The starting design is a 65-residue minibinder that lays its helix across a largely helical patch of its target, the gene 54 protein from a Mycobacterium phage.

Target sequence: MSKRIVVISDTQIPFDDRKQLKAVVGFIGDTQPDEVVHIGDLMDYPSPSRWTKGSSEEFAQRIKPDSEQAKTRFLAPLRAVYDGPVGVHEGNHDRRPFDYLHKFAPALVEYADQFKFENLLDFDGFGVTVLPEFYKVAPGWISTHGHRGGVRVTQKSADTAYNAMQRFGTSVIIGHTHRQGIKPHTWGYGGHQKVLWSMEVGNLMNMKLAQYLKGATANWQSGFGLLTVDGNHVKPELVPIVGGRFSVDGHVWEV

Starting binder: MKLRLEIHKRENGTVIRIIYPEDGSVKDVLEGIMDDEDLDDFVDFLYNYMKRQGYDDIEIVIIYN

Predicted complex (target, then binder):
């Protein structure tokens, strides 16, 4: 019996696209996948700037309100419609409160547990699992955020995932790049060939807001991914969100 | 029978309670302290989702402590 895995990434709450996120959670409720994986950067937690007076205080003041927004915008709506397995990778943004405490307030390290990603968002209360850095999402496939493992980040869609595929020797899904792309590559010789896949799933961010923050247009795409798994057979699929809608299996979801 | 969405606004946070008409079962979602706009978006999401699931008669009730 085939399984379907929904793969999302880079919501970066509170800078998420609220309509897209609602539509994707609604899609999960409507279709009841066998597993949901968030590849990381669920939160943004903007870093303090050395050049902006008061930014360290602003960062600290926003940790709790931004974490509560993630519960309201994502975790609670998801669990209102979906009781299946939910796994979340810790991205580089998701670690910022914990890393800040360790770097700039080491005297308070004994209180650090409450600033762990899973504790800020109450993953135990929502029945959410923190995934290991490299998660075997399907036979012959791993998921990882894409910010670690010595992977060279590039600018073209799927090229960063291709570098990860080469380095790790397996089919791979990453986030982090905010781009959508998928490419196969055949390895081997003669009758001893296999196809490995490189996949980047895109983001669910408010692109207008993200553009203001960056000061330039980024090569980013809105969307998510699907894996259909039947034994050792795995079919990857990208789902772009374009013009306020996306489609899967001939059905349309409005954003 | 009506599907009931209760919004309990409490000092320590908002609880959204779903009461199913089939068997009276209850599902609570604890939201903590919520921005009013985010709460409205969540309730709107639930209302539309439950409509798609076949609940044509939905009652929304706000309860203050």
């Amino acid at each position: 019996m085939s399984k379907r895995i929904v793969v999302i990434s880079d919501t970066q709450i509170p800078f998420d696209d609220r309509k897209q996120l609602k539509a994707v959670v609604g899609f999960i409720g409507d279709t009841q996948p066998d597993e949901v994986v968030h590849i990381g950067d669920l939160m943004d937690y903007p870093s303090p700037s050395r050049w902006t007076k008061g930014s360290s205080e602003e960062f600290a003041q926003r940790i709790k309100p931004d974490s509560e927004q993630a519960k309201t915008r994502f975790l609670a709506p998801l669990r209102a419609v979906y009781d299946g397995p939910v796994g979340v990778h810790e991205g580089n943004h998701d670690r910022r409160p914990f890393d800040y405490l360790h770097k700039f307030a080491p005297a308070l390290v004994e209180y650090a547990d409450q600033f762990k990603f899973e504790n800020l968002l109450d993953f135990d209360g929502f029945g959410v699992t923190v995934l290991p850095e490299f998660y075997k999402v399907a036979p012959g496939w791993i998921s990882t955020h894409g910010h670690r493992g010595g992977v060279r980040v590039t600018q073209k869609s799927a090229d960063t995932a291709y570098n990860a595929m080469q380095r790790f020797g397996t089919s791979v899904i990453i986030g982090h790049t905010h781009r959508q792309g998928i490419k196969p590559h055949t390895w081997g010789y003669g009758g001893h060939q296999k196809v490995l896949w490189s996949m980047e799933v895109g983001n669910l961010m408010n692109m207008k807001l993200a553009q203001y923050l960056k000061g330039a247009t980024a090569n980013w795409q809105s969307g998510f991914g699907l894996l259909t798994v039947d034994g050792n057979h795995v079919k990857p699929e990208l789902v772009p969100i374009v013009g306020g809608r996306f489609s899967v299996d001939g059905h349309v979801w409005e954003v | 029978m009506k599907l009931r969405l209760e919004i309990h606004k409490r000092e320590n946070g908002t609880v959204i309670r779903i009461i199913y008409p089939e068997d009276g079962s209850v599902k609570d979602v604890l939201e903590g302290i919520m921005d009013d706009e985010d709460l409205d978006d969540f309730v709107d999401f639930l209302y539309n989702y439950m409509k798609r699931q076949g609940y044509d008669d939905i009652e929304i009730v706000i309860i203050y402590n």

At the center, the binder's F42, F45 and Y49 cover target residues including V25, A76, P77 and V81. On one side, binder D38 and D41 meet the target's basic R18, K22 and R73; on the other, binder R52 and Q53 reach target D30. A binder strand and loop add contacts alongside.

All structures and outcomes here are computed, and none is a laboratory measurement.

## Mutant 1: E37D, F42D

Does the variant with E37D and F42D bind better or worse than the start?

Prediction: Far worse. The binder's F42 rests on target A76 and P77, while its E37 only grazes target R18. The mutant has no reliable placement, plausibly because aspartate brings charge onto a nonpolar patch, though neither edit is tested alone.

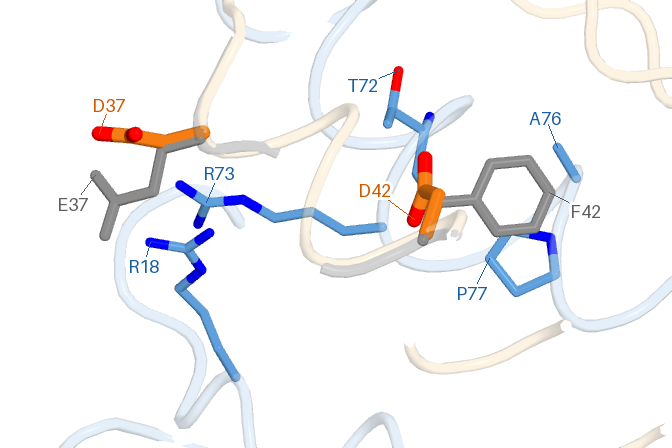
F42D and E37D overlaid on the earlier pose near target R18, A76 and P77, with old side chains gray, new ones orange and target residues blue. Here and below, any dashes link polar atoms that lie close in one sampled model; the text counts only contacts that most of the models share.

## Mutant 2: D41T

Is the D41T variant a poorer binder than the start?

Prediction: Yes, poorer. Binder D41 forms salt bridges with target R18 and K22. Threonine keeps only a hydrogen bond to R18, suggesting that a neutral hydroxyl cannot replace the charge pairing.

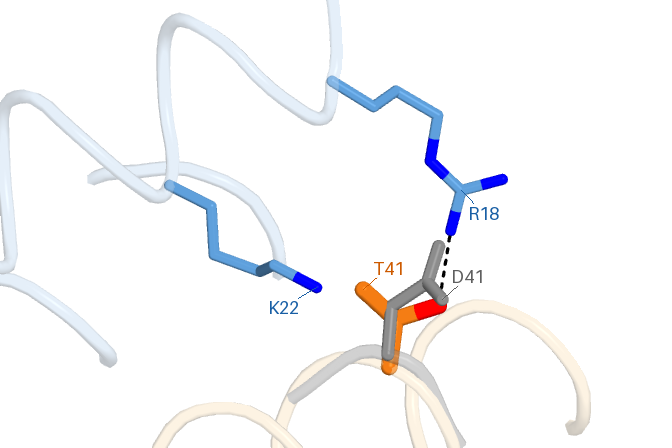
D41T beside target R18 and K22.

## Mutant 3: E31D, E37V

What is the expected outcome of E31D with E37V?

Prediction: Probably unchanged binding. Binder position 31 has no lasting contact with either acid in place, and position 37 just brushes target R18 before and after. Neither edit is kept.

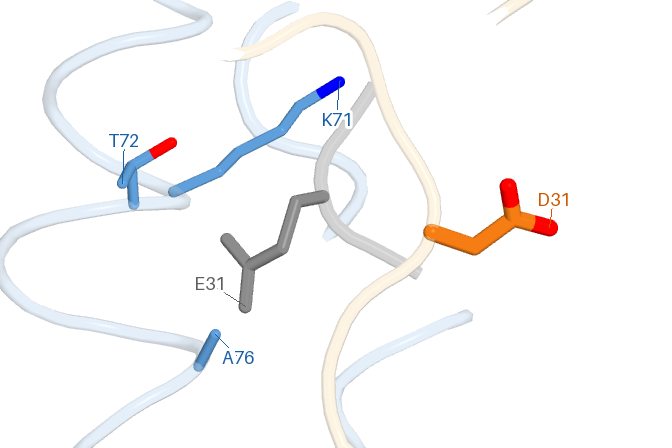
E31D near target K71, T72 and A76.

## Mutant 4: E31Q, I33V, F45Y

Do E31Q, I33V and F45Y leave binding unchanged?

Prediction: No, it falls sharply. Binder E31 and I33 make little or no contact, but F45 nestles among target K22, V25, G26, P77 and V81. Tyrosine's extra hydroxyl may fit poorly there, although the mutant's position is too uncertain to tell.

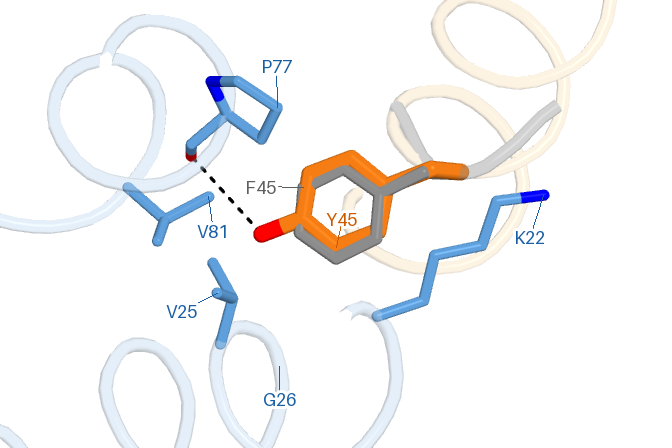
F45Y among target K22, V25, G26, P77 and V81.

## Mutant 5: D35N, E37K, L46R

Would a variant carrying D35N, E37K and L46R bind the target better or worse than the start?

Prediction: Much worse. The three original residues contribute little direct contact, yet no convincing complex forms. Arginine may disturb the nonpolar packing near target A80, or the more positive helix may repel the target's basic patch.

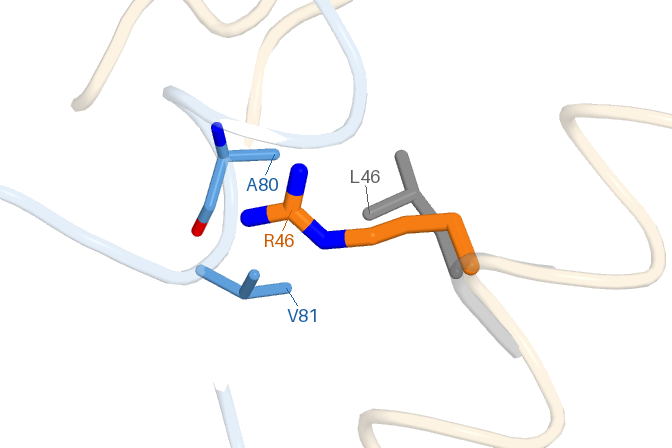
L46R overlaid on the earlier pose beside target A80 and V81.

## Mutant 6: D38V, D41Y, F42W

Is the variant with D38V, D41Y and F42W a poorer binder?

Prediction: Yes, far poorer. The binder loses both acids that pair with target R18, K22 and R73, and brings a larger ring to target A76 and P77. Lost charge or added bulk could explain why it finds no dependable fit.

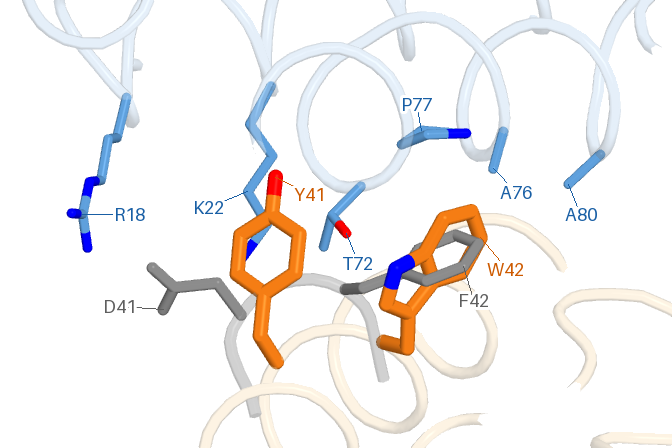
F42W and D41Y near target R18, K22, A76 and P77.

## Mutant 7: K27V, E31Y

What should we expect from K27V with E31Y?

Prediction: Probably greatly diminished binding. Binder K27 hydrogen-bonds to the backbone of target R79 and pairs with target D83, whereas binder E31 has no stable partner. Valine can make neither of lysine's links, a possible reason the docking becomes uncertain.

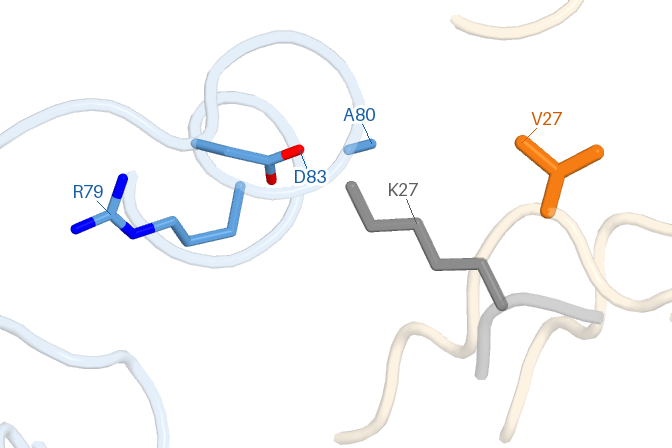
K27V overlaid on the earlier pose near target R79, A80 and D83.

## Mutant 8: E37Q, D38Y, F45W

Does binding stay the same with E37Q, D38Y and F45W?

Prediction: No, it drops steeply. Binder E37 is peripheral, but replacing D38 removes salt bridges to target R18 and R73, and tryptophan may overfill the space that binder F45 occupies. No trustworthy structure emerges to separate these effects.

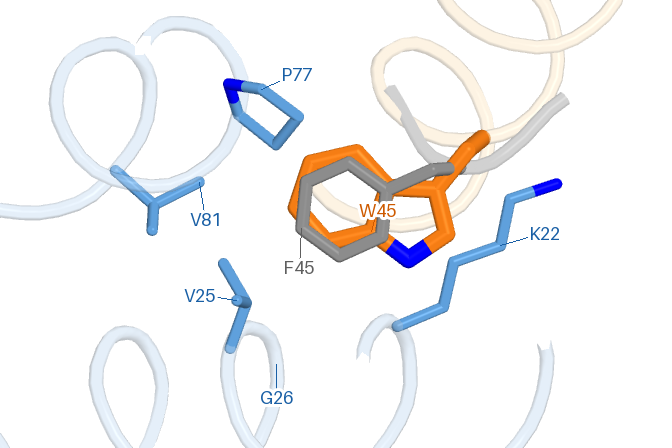
F45W among target K22, V25, G26, P77 and V81.

## Mutant 9: D41E, R52Q

Would a variant with D41E and R52Q bind better or worse?

Prediction: Far worse. Glutamate keeps the charge facing target R18 and K22 but lengthens its reach, while glutamine gives up the salt bridge to target D30. Disturbing both flanks at once may be what leaves the binder without a clear seat.

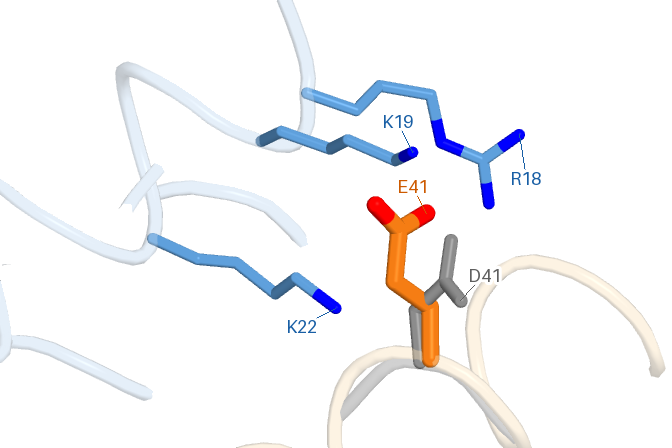
D41E overlaid on the earlier pose near target R18, K19 and K22.

## Mutant 10: Y49L

Does Y49L make a poorer binder?

Prediction: Yes, much poorer. Binder Y49 lies against target G29 and V81 and hydrogen-bonds to the G29 backbone. Leucine lacks both ring and hydroxyl, and the mutant cannot be placed reliably, so hydrophobicity alone seems insufficient.

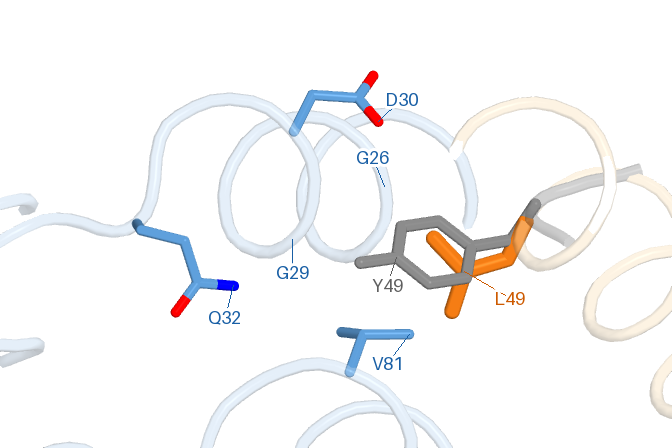
Y49L overlaid on the earlier pose near target G29, D30 and V81.

## Mutant 11: M34R

What is the expected outcome of M34R?

Prediction: Probably improved binding. In the binder's loop, M34 leans on target T72, whereas arginine holds no persistent contact. The contacts do not explain the gain, but M34R is carried forward as the best design so far.

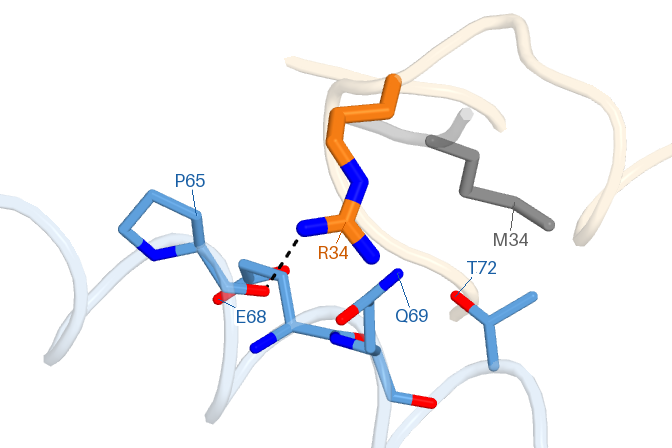
M34R near target E68, Q69 and T72.

## Mutant 12: R34K, L46I

Do R34K and L46I leave binding unchanged from the best design so far?

Prediction: No, it goes down. Binder position 34 still lacks a regular partner, and position 46 still skims target A80. These contacts offer no explanation, and the binder keeps R34 and L46.

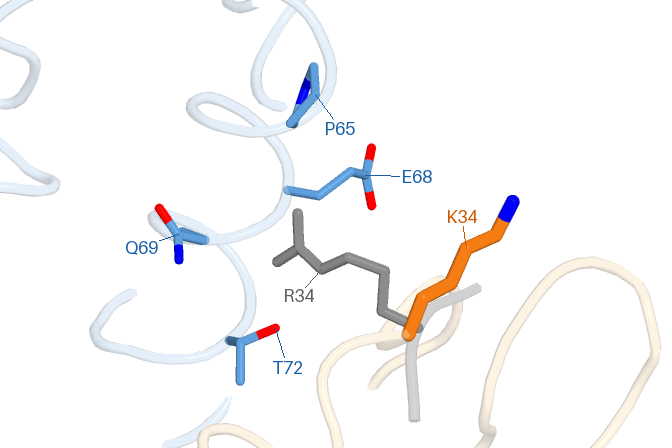
R34K near target E68, Q69 and T72.

## Mutant 13: M1R, E31K

Does the variant with M1R and E31K bind the target better or worse than the best design so far?

Prediction: Better; binding improves. In the M34R design, binder E31 touches and hydrogen-bonds to target T72. Lysine trades this for a glancing contact with target G125, while binder position 1 stays unengaged. The reason for the gain is unclear. Both edits join the best design so far.

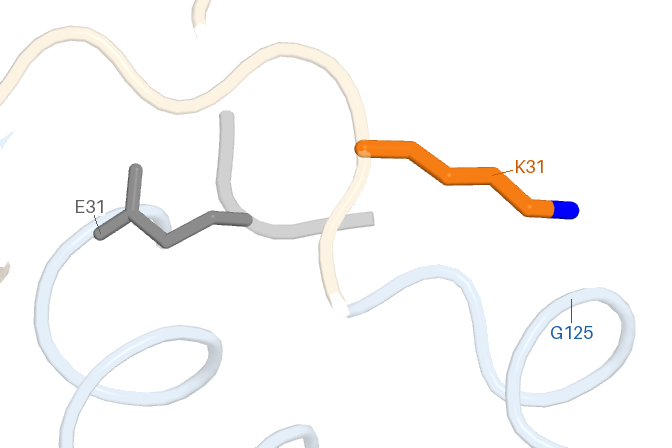
E31K near target G125, with the old binder overlaid on the new pose.

## Mutant 14: I33G, F45D, L46I

Is the variant with I33G, F45D and L46I a poorer binder?

Prediction: Yes, far poorer. Glycine removes a side chain now resting on target K71, and aspartate puts charge into the largely nonpolar site around target V25, P77 and V81. Either could account for the poorly defined complex, and L46I may contribute.

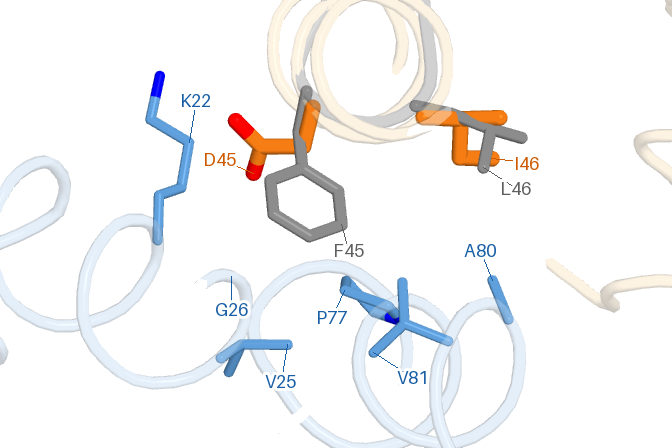
F45D and L46I overlaid on the earlier pose near target V25, P77, A80 and V81.

## Mutant 15: R34A, F42K, Q53M

What should we expect from R34A, F42K and Q53M?

Prediction: Probably much weaker binding. Binder F42 now covers target A76, P77 and A80, an unlikely home for lysine's charge. The helpful arginine and a hydrogen bond to target D30 also go, so the loss of a clear fit may have several causes.

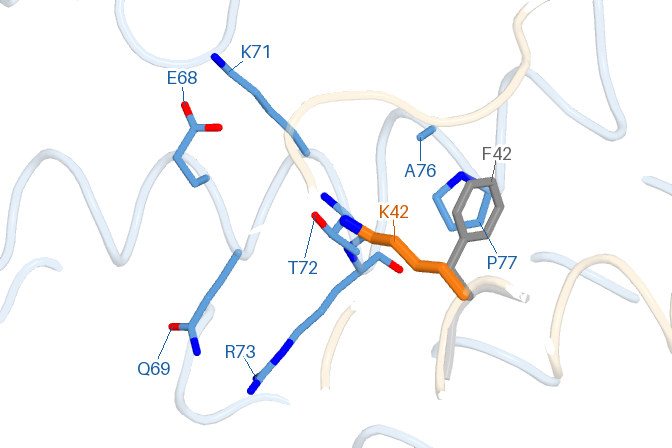
F42K overlaid on the earlier pose near target R73, A76 and P77.

## Mutant 16: V26K, D28I, Q53K

Do V26K, D28I and Q53K leave binding unchanged?

Prediction: No, it goes up. Two previously idle positions on the binder's strand engage: K26 hydrogen-bonds to the backbone of target R79 and A80 and pairs with target D83, while I28 covers target A76 and A80. Binder K53 turns a hydrogen bond with target D30 into a salt bridge.

The strand appears to resettle. Binder K27 releases target R79 and D83, and binder V29 leaves target A80, while binder L30 meets target K71 and binder K31 pairs with target D122. All three edits are kept, with their individual contributions unknown.

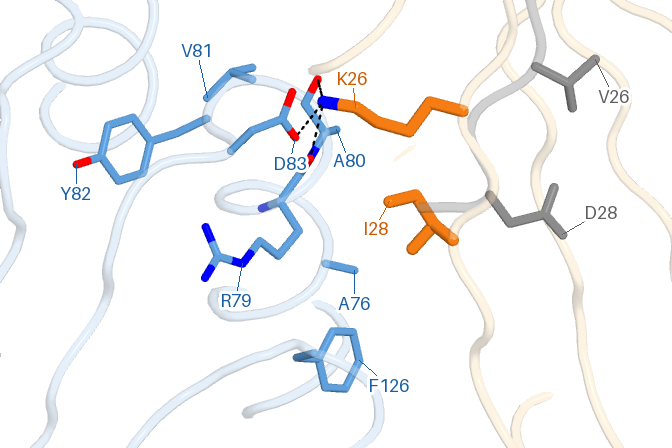
V26K and D28I near target A76, R79, A80 and D83, with the old binder overlaid on the new pose.

## Mutant 17: K26Y, I28N, F45Y

Does the variant with K26Y, I28N and F45Y bind better or worse than the best design so far?

Prediction: Far worse. The strand loses its charge near target D83 and its nonpolar cover for target A76 and A80, and placement becomes unreliable. F45Y again accompanies a large drop, but again with other edits.

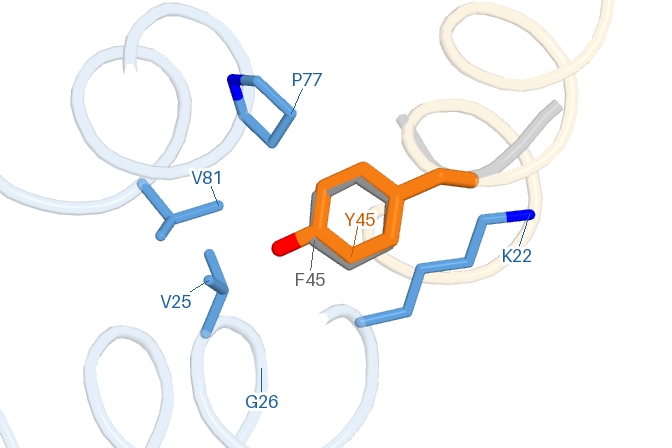
F45Y beside target K22, V25, G26, P77 and V81.

## Mutant 18: K26W, F45I, K53N

Do K26W, F45I and K53N make a poorer binder?

Prediction: Yes, much poorer. The lysines that pair with target D83 and D30 are gone, and branched isoleucine probably cannot cover the same surface as a flat ring. No well-defined complex remains to show which matters most.

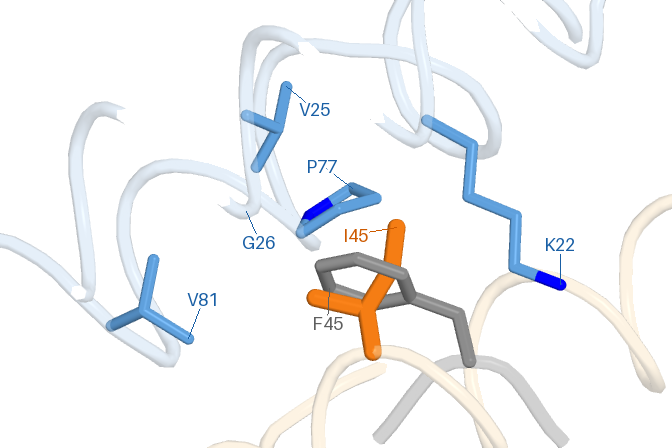
F45I among target K22, V25, G26, P77 and V81.

## What this target wants

The overall best is mutant 16, carrying M1R, V26K, D28I, E31K, M34R and Q53K. It is predicted to bind far better than the start, with a confidently modelled interface.

Final binder: RKLRLEIHKRENGTVIRIIYPEDGSKKIVLKGIRDDEDLDDFVDFLYNYMKRKGYDDIEIVIIYN

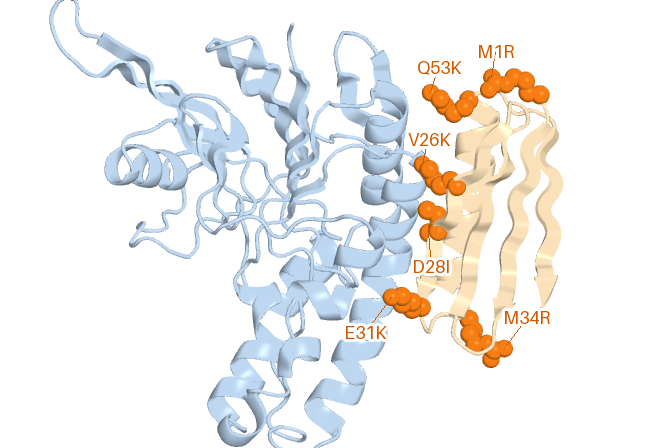
The final complex, with the target pale blue, the binder pale orange and side chains that differ from the start as orange spheres.

The predictions favor an aromatic center on the binder's helix: F42 over target A76, P77 and A80, F45 against target V25, P77 and V81, and Y49 reaching the backbone of target G29. Complementary charges flank it, with binder D38 and D41 facing target R73, R18 and K22, and binder R52 and K53 facing target D30. Single edits support D41 and Y49, while the rest is inferred from contacts and combined edits.

Along the binder's strand and loop, the predictions favor lysines at 26 and 31 for target D83 and D122, and nonpolar side chains at 28, 30 and 33. They also prefer arginine at 34, for no evident structural reason.

They disfavor designs that charge or resize the central aromatics or neutralize the flanking salt bridges. Every predicted gain leaves that center intact and changes the positions outside it.